# Designing a minibinder for the helical face of a bacterial nucleotidyltransferase

The site on this bacterial nucleotidyltransferase posed a familiar chemical problem: its helices presented a strip of aliphatic side chains bordered by acids, bases and amides. A binder had to cover the hydrocarbon while leaving the polar groups access to partners or water. All structures and outcomes here are model predictions, so experiments might show different effects on binding.

Target sequence: MALEKERLQKKYKKAIDALATLQEALVDLNESQTLAQCAQRDPERLYKTFRDSLVQRFEYTFDTTWKYLGEYLPAQGRILEIKTPKAIFRECLKAKLLSEKEVIQAIKMVDHRNLTAHGYDELLVEEISGSIPVYAVLLGALLLRAKITE

Starting sequence of the 91-residue, four-helix binder: SEEEEALKGLNLVFLMLMVRGFIAAIRGASDEEIDKALKRFAKRMGMSEKNVKKYVKKTAKIIKLIKSGGSSNEFEQASELISEAIEDYLQ

Co-folded model of the target and the binder:
Amino acid sequence: MALEKERLQKKYKKAIDALATLQEALVDLNESQTLAQCAQRDPERLYKTFRDSLVQRFEYTFDTTWKYLGEYLPAQGRILEIKTPKAIFRECLKAKLLSEKEVIQAIKMVDHRNLTAHGYDELLVEEISGSIPVYAVLLGALLLRAKITE
Amino acid sequence: SEEEEALKGLNLVFLMLMVRGFIAAIRGASDEEIDKALKRFAKRMGMSEKNVKKYVKKTAKIIKLIKSGGSSNEFEQASELISEAIEDYLQ
């Protein structure tokens, strides 16, 4: 009980910290052209560097969040037959942690996350990075709704 | 239209503000620290001064409900506001 709760709290903190870094990466990418001018750097190269960092922080935030939910949902009395991201997000729908429209976005997010594991070209990375703002909001909403309350 | 896309962009930044305020609250920030962090974030995300004032105030009210409530009722109210805003954005 105490050790299980402490482990869950550590995973929650890890996911929250990851999300904070993802939000900073979004701000950095938004500021990349101004920063390039101020630092006399190549603006295209700096943009792509920050974009790649954004994708990595999305990957980490996605991973830490669904792994937290994989521990949170059983702690709430739910049965998970498998612990995959899609299965966990479908269980979040049943638990009313996600709406029907939100779970559709969560499934798209899983597909984008899987694509990042296999390498990607410029068109794909732009598509993924363009969706990360809404994914960061969705992950934040999940962490709010699945907050450990006592 | 251009107005609809601009409104969607503003709504997305507002949702990010709510996430930002929530993170600060979880980390134990005071109300004053949260207000400063929200203003800074909103400006860095390109909100006009007028919109910074409006949306930081809205967000701060929601975060206060989260902090003061501890009860499931205030938590559900904040969660519903976030859900409605996300649903409007995804429309």
């Amino acid at each position: 009980m105490a050790l299980e709760k402490e482990r869950l709290q550590k995973k929650y903190k890890k996911a929250i910290d990851a999300l904070a870094t993802l939000q900073e990466a979004l701000v950095d990418l938004n500021e990349s052209q101004t920063l390039a001018q101020c630092a006399q750097r190549d603006p295209e190269r700096l943009y792509k560097t920050f974009r790649d960092s954004l994708v990595q922080r999305f990957e980490y935030t996605f991973d830490t969040t669904w792994k937290y939910l994989g521990e949170y949902l059983p702690a709430q009395g739910r049965i998970l037959e498998i612990k995959t991201p899609k299965a966990i997000f479908r269980e979040c729908l049943k638990a009313k942690l996600l709406s029907e429209k939100e779970v559709i976005q969560a499934i798209k997010m899983v597909d984008h996350r899987n694509l990042t594991a296999h390498g990607y070209d410029e068109l794909l990375v732009e598509e993924i990075s363009g969706s990360i703002p809404v994914y960061a909001v969705l992950l934040g909403a999940l962490l709010l709704r699945a907050k450990i309350t006592e | 239209s251009e107005e609809e896309e601009a409104l969607k962009g503003l709504n997305l930044v507002f949702l990010m503000l709510m996430v930002r305020g929530f993170i600060a609250a979880i980390r134990g920030a005071s109300d004053e620290e949260i207000d400063k962090a929200l203003k800074r974030f909103a400006k860095r995300m390109g909100m006009s001064e007028k919109n910074v004032k409006k949306y930081v105030k809205k967000t701060a009210k929601i975060i206060k409900l989260i902090k003061s409530g501890g009860s499931s009722n205030e938590f559900e109210q904040a969660s519903e506001l976030i859900s409605e805003a996300i649903e409007d954005y995804l429309q």

Each round made one edit to the current lead, initially the starting design.

## The hydrophobic strip and its polar borders

Round 1 made L15M in binder helix 1, where leucine rested against the target's V137. The result was a large predicted loss, and the edit was dropped. The variant could not be placed reliably; perhaps flexible methionine filled this spot less well than branched leucine.

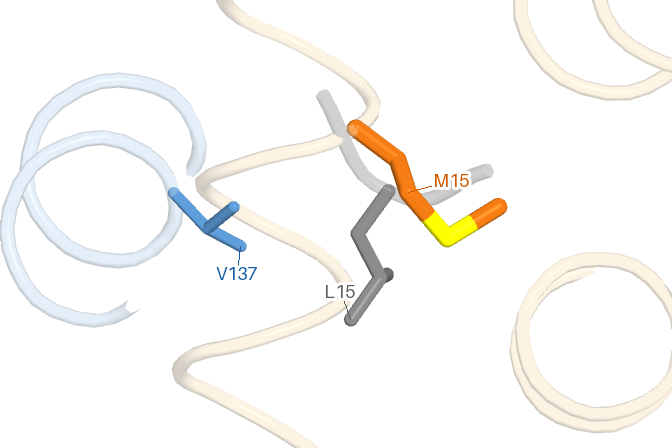
L15M beside target V137, overlaid on the earlier pose, with the old side chain gray, the new one orange and the target blue. Dashes in these pictures mark polar contacts in a single prediction; the text follows the consensus of the predictions, so the two can differ.

Round 2 tried E87L in helix 4, replacing a glutamate hydrogen-bonded to the target's S99. This was predicted to be strongly deleterious and was discarded. No dependable binding mode emerged, but leucine cannot make that bond and probably suited this polar border poorly.

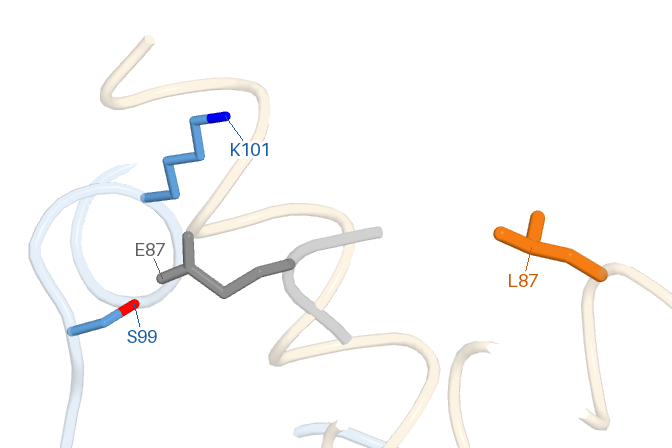
E87L overlaid on the earlier pose, with target S99 and K101.

In round 3, F41R replaced a helix 2 phenylalanine lying against the target's Q23 and V27. It brought a predicted gain and became the current lead. Arginine only grazed those residues, while binder L12 lost contact with target V134, and binder R44 its packing against target E31. The contacts did not explain the gain, though a positive charge might suit the nearby target E24.

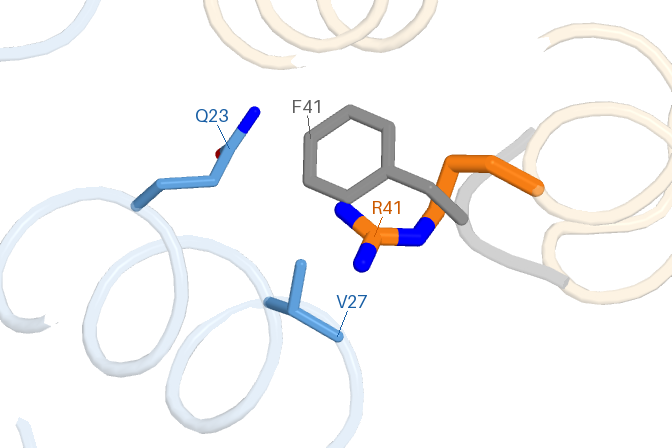
F41R with target Q23 and V27.

## Helix 1 and the lysine-bearing edge

Round 4 made V13A, at a helix 1 position with no persistent target contact. It was predicted to be beneficial and joined F41R in the current lead. Alanine also stayed clear of the target, and binder V19 lost contact with target L19. Any benefit was presumably indirect, perhaps through alanine's greater helix propensity.

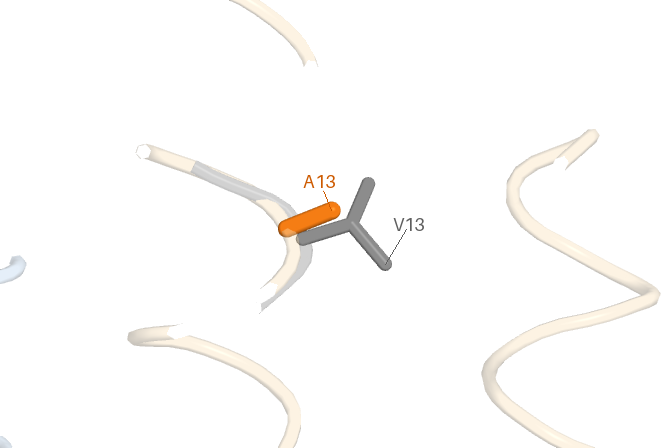
V13A, with no target residue close enough to draw.

Round 5 tested S72T in helix 4, where serine hydrogen-bonded to the target's K96. The edit was predicted to be neutral and, like every neutral edit, was not kept. Threonine preserved the bond, suggesting room for its extra methyl.

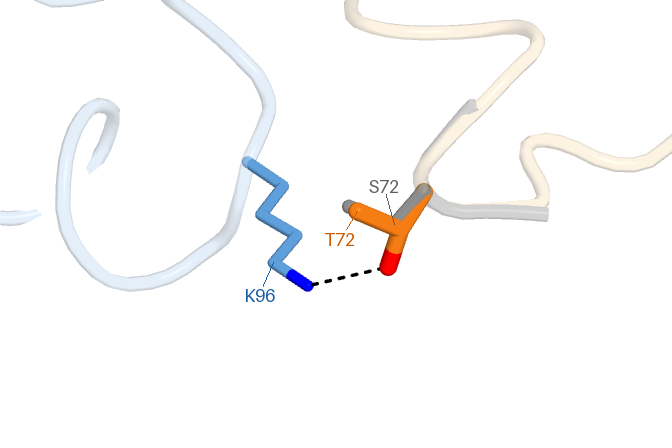
S72T with target K96.

In round 6, S79A removed a helix 4 hydroxyl bonded to the target's E102 and R145. Predicted binding hardly changed. Alanine merely brushed these residues and target S99, so the hydrogen bonds probably offered little over those available from water.

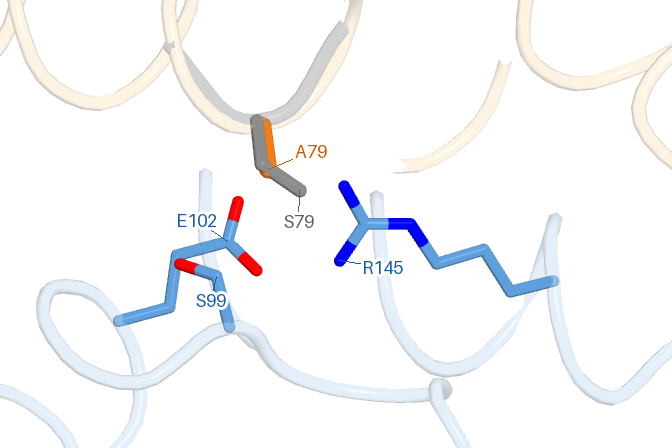
S79A with target S99, E102 and R145.

## Around the target's Q23

Round 7 made the reversion R41F. In the current lead, that arginine hydrogen-bonded to the target's Q23 and formed a salt bridge with its E24. A large predicted loss followed, so arginine stayed. Phenylalanine found no lasting contact and the binder shifted, its L15 leaving target P133 and V134 and its M16 leaving target V27. With round 3, this suggested that a long, basic side chain suited this polar patch better than an aromatic ring.

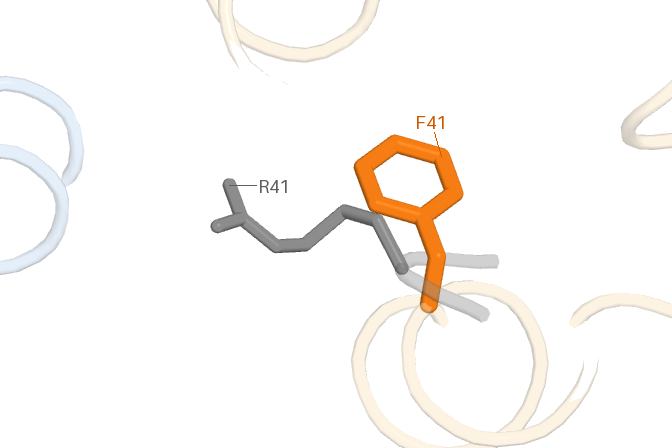
R41F, with the old binder overlaid on the new pose and no target residue close enough to draw.

Round 8 introduced M16V in helix 1, where methionine lay across the target's L26, V27 and N30. The prediction was neutral. Valine only skimmed target Q23, L26 and V27; binder V19 regained target L19, while binder F22 lost target V137. The repacking may have offset the shorter reach.

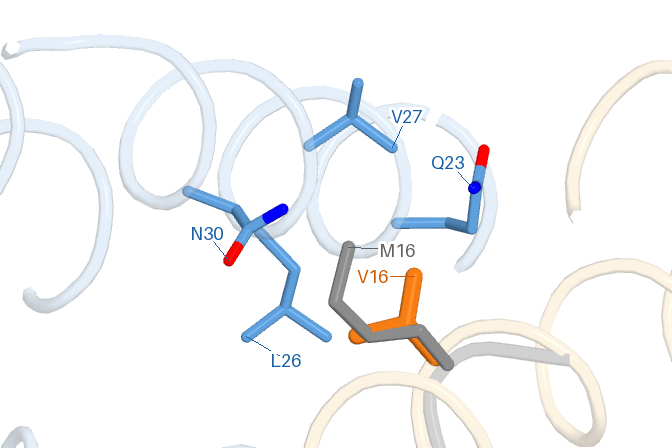
M16V with target Q23, L26, V27 and N30.

## The charged rims

In round 9, E80D shortened a helix 4 glutamate paired with the target's K101. It was predicted to be neutral. Aspartate made no stable contact, binder S79 exchanged its bond to target R145 for one to S99, and binder R41 lost its salt bridge. The pairing with K101 seemed dispensable.

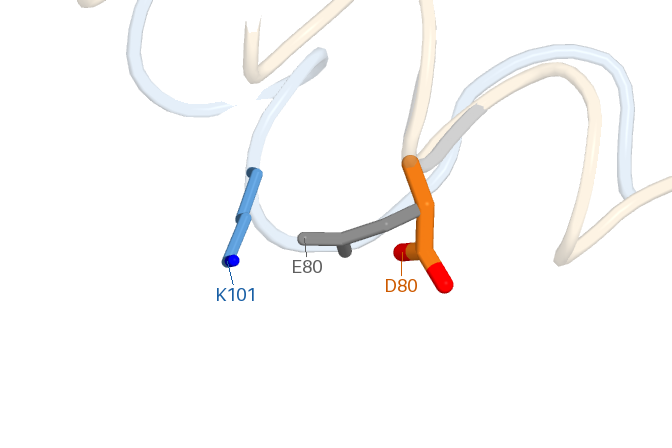
E80D with target K101.

Round 10 tried R27K in helix 1, whose arginine leaned on the target's I16 and paired with its D17. There was no appreciable predicted gain or loss. Lysine only brushed I16, and binder R20 lost its packing against target Q23. Binder R41 also lost its bonds to target Q23 and E24, suggesting that its advantage did not rest on those bonds alone.

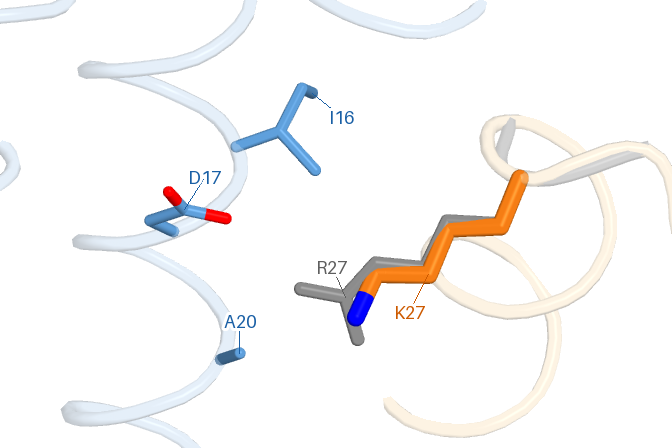
R27K with target I16, D17 and A20.

Round 11 made E80R, reversing the charge that paired with the target's K101. This too was predicted to be neutral. Arginine had no sustained target contact and could probably turn toward solvent, away from the like charge.

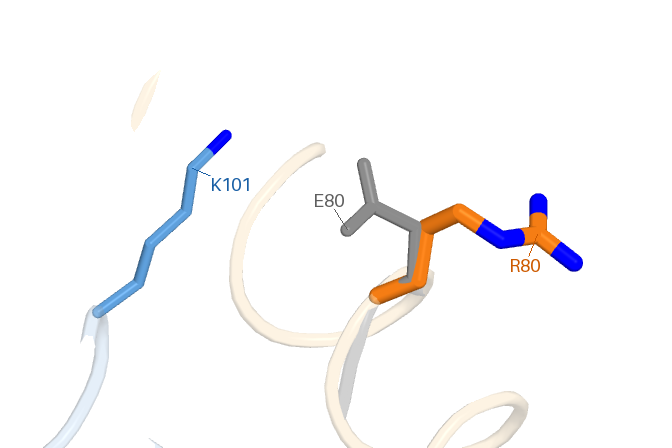
E80R with target K101.

In round 12, S83Y replaced a helix 4 serine that touched the target's K101. Predicted binding stayed about level. Tyrosine also lay against K101, while binder E87 lost its salt bridge to that lysine. That bridge was apparently expendable here, so the predicted loss with E87L may have reflected more than a missing bond.

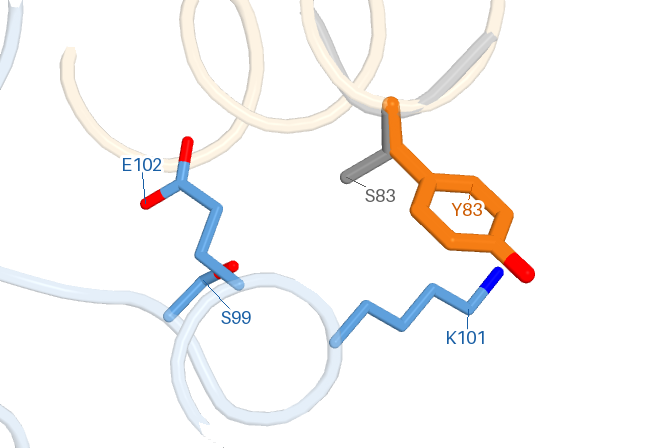
S83Y with target S99, K101 and E102.

## Along the aliphatic surface

Round 13 made A25V in helix 1, where alanine met the target's L144. The edit was predicted to be neutral. Valine kept that contact, binder F22 moved from target V137 to L144, binder V19 regained target L19, and binder I66 lost target R145. Packing seemed redistributed rather than improved.

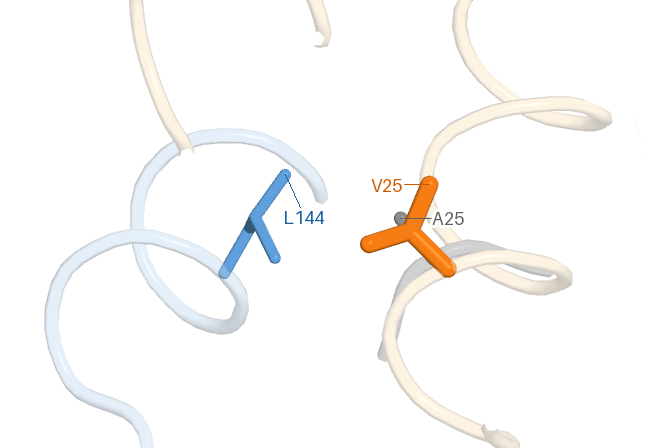
A25V with target L144.

Round 14 tested V19I, at a helix 1 valine nestled among the target's Q23, A136 and V137. It left predicted binding essentially unchanged. Isoleucine met the same residues, so the added carbon presumably fitted without burying much more surface.

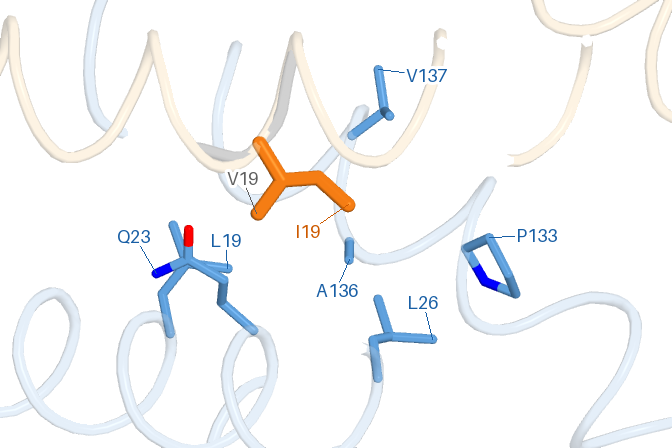
V19I with target L19, Q23, L26, P133, A136 and V137.

In round 15, L12M replaced the helix 1 leucine resting on the target's P133. The predicted effect was neutral. Methionine still covered the proline, although binder R41 lost its salt bridge. This position seemed less demanding than binder position 15.

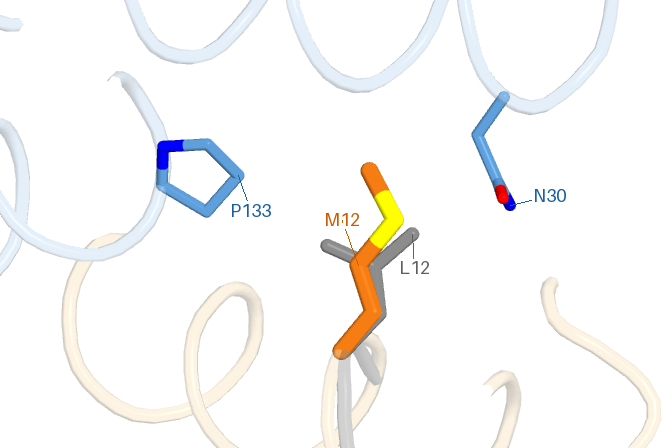
L12M with target N30 and P133.

Round 16 made L90M near the end of helix 4, where leucine contacted the target's V134. It was likewise predicted to be neutral. Methionine retained the contact, probably because a similarly sized nonpolar chain sufficed there.

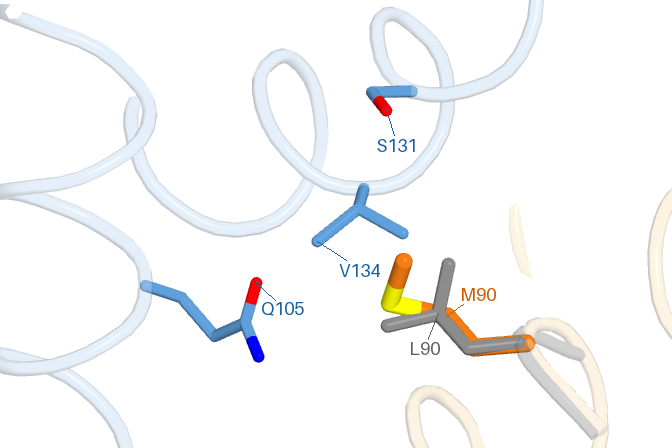
L90M with target Q105, S131 and V134.

## The two ends of helix 1

Round 17 introduced G28T in the loop after helix 1, where glycine just reached the target's K147. It was predicted to be strongly deleterious and was rejected. With no trustworthy placement, the cause remained uncertain; the turn may have needed backbone angles that glycine adopts easily and β-branched threonine resists.

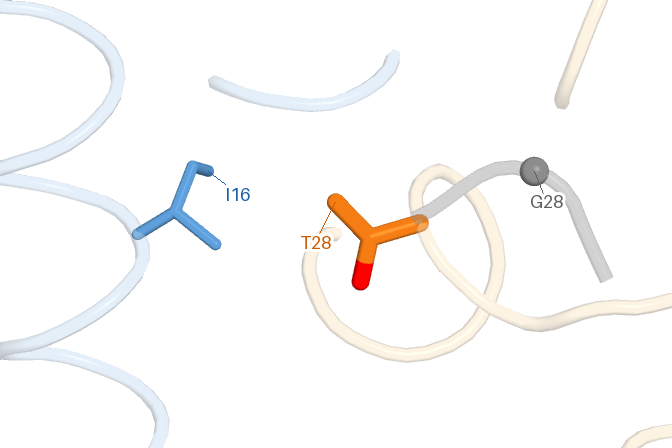
G28T overlaid on the earlier pose, with target I16.

Round 18 tried L12H, again replacing the leucine on the target's P133. Predicted binding was about the same. Histidine kept that contact and reached target N30, while binder R41 lost its salt bridge. The position was probably exposed enough to accept a polar ring.

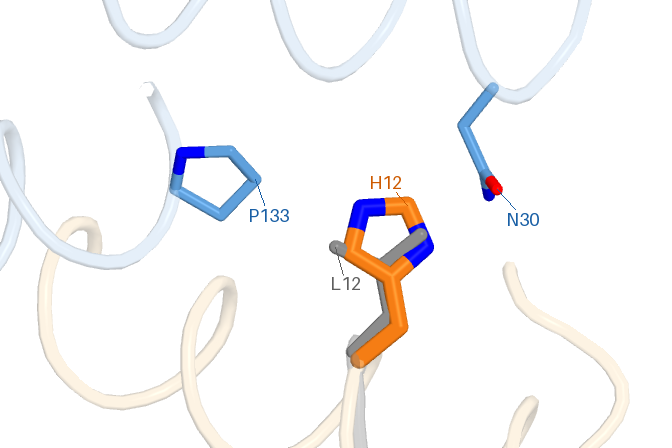
L12H with target N30 and P133.

## What the target favored

The best design came from round 4 and carried F41R and V13A. It had a confidently modelled interface and a large predicted gain over the start.

Final sequence: SEEEEALKGLNLAFLMLMVRGFIAAIRGASDEEIDKALKRRAKRMGMSEKNVKKYVKKTAKIIKLIKSGGSSNEFEQASELISEAIEDYLQ

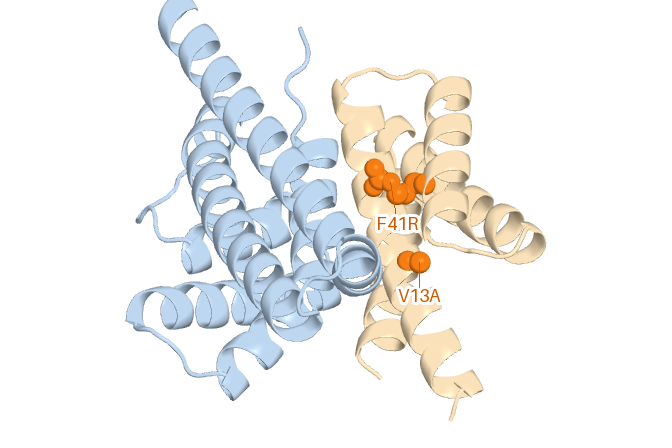
The final complex, with the target pale blue, the binder pale orange and side chains differing from the start as orange spheres.

The predictions favored a nonpolar core supplied mainly by helices 1 and 4. Binder L15, V19 and F22 gathered around target V137; I23 and I26 covered the stretch around target I16, L19 and L143; and I86, Y89 and L90 surrounded target V134. Of these, positions 19 and 90 accepted similar hydrophobic residues, position 15 preferred leucine to methionine, and the rest went untested.

Around that core, the predictions favored arginine at binder position 41, facing target Q23 and E24, glutamate at 87, near target S99 and K101, alanine at 13 and glycine in the turn at 28. They argued against phenylalanine at 41, leucine at 87, methionine at 15 and threonine at 28. Binder positions 12, 16, 25, 27, 72, 79, 80 and 83 tolerated the substitutions tried, even some that broke hydrogen bonds or salt bridges, so a modelled contact alone was a poor guide to which side chains mattered.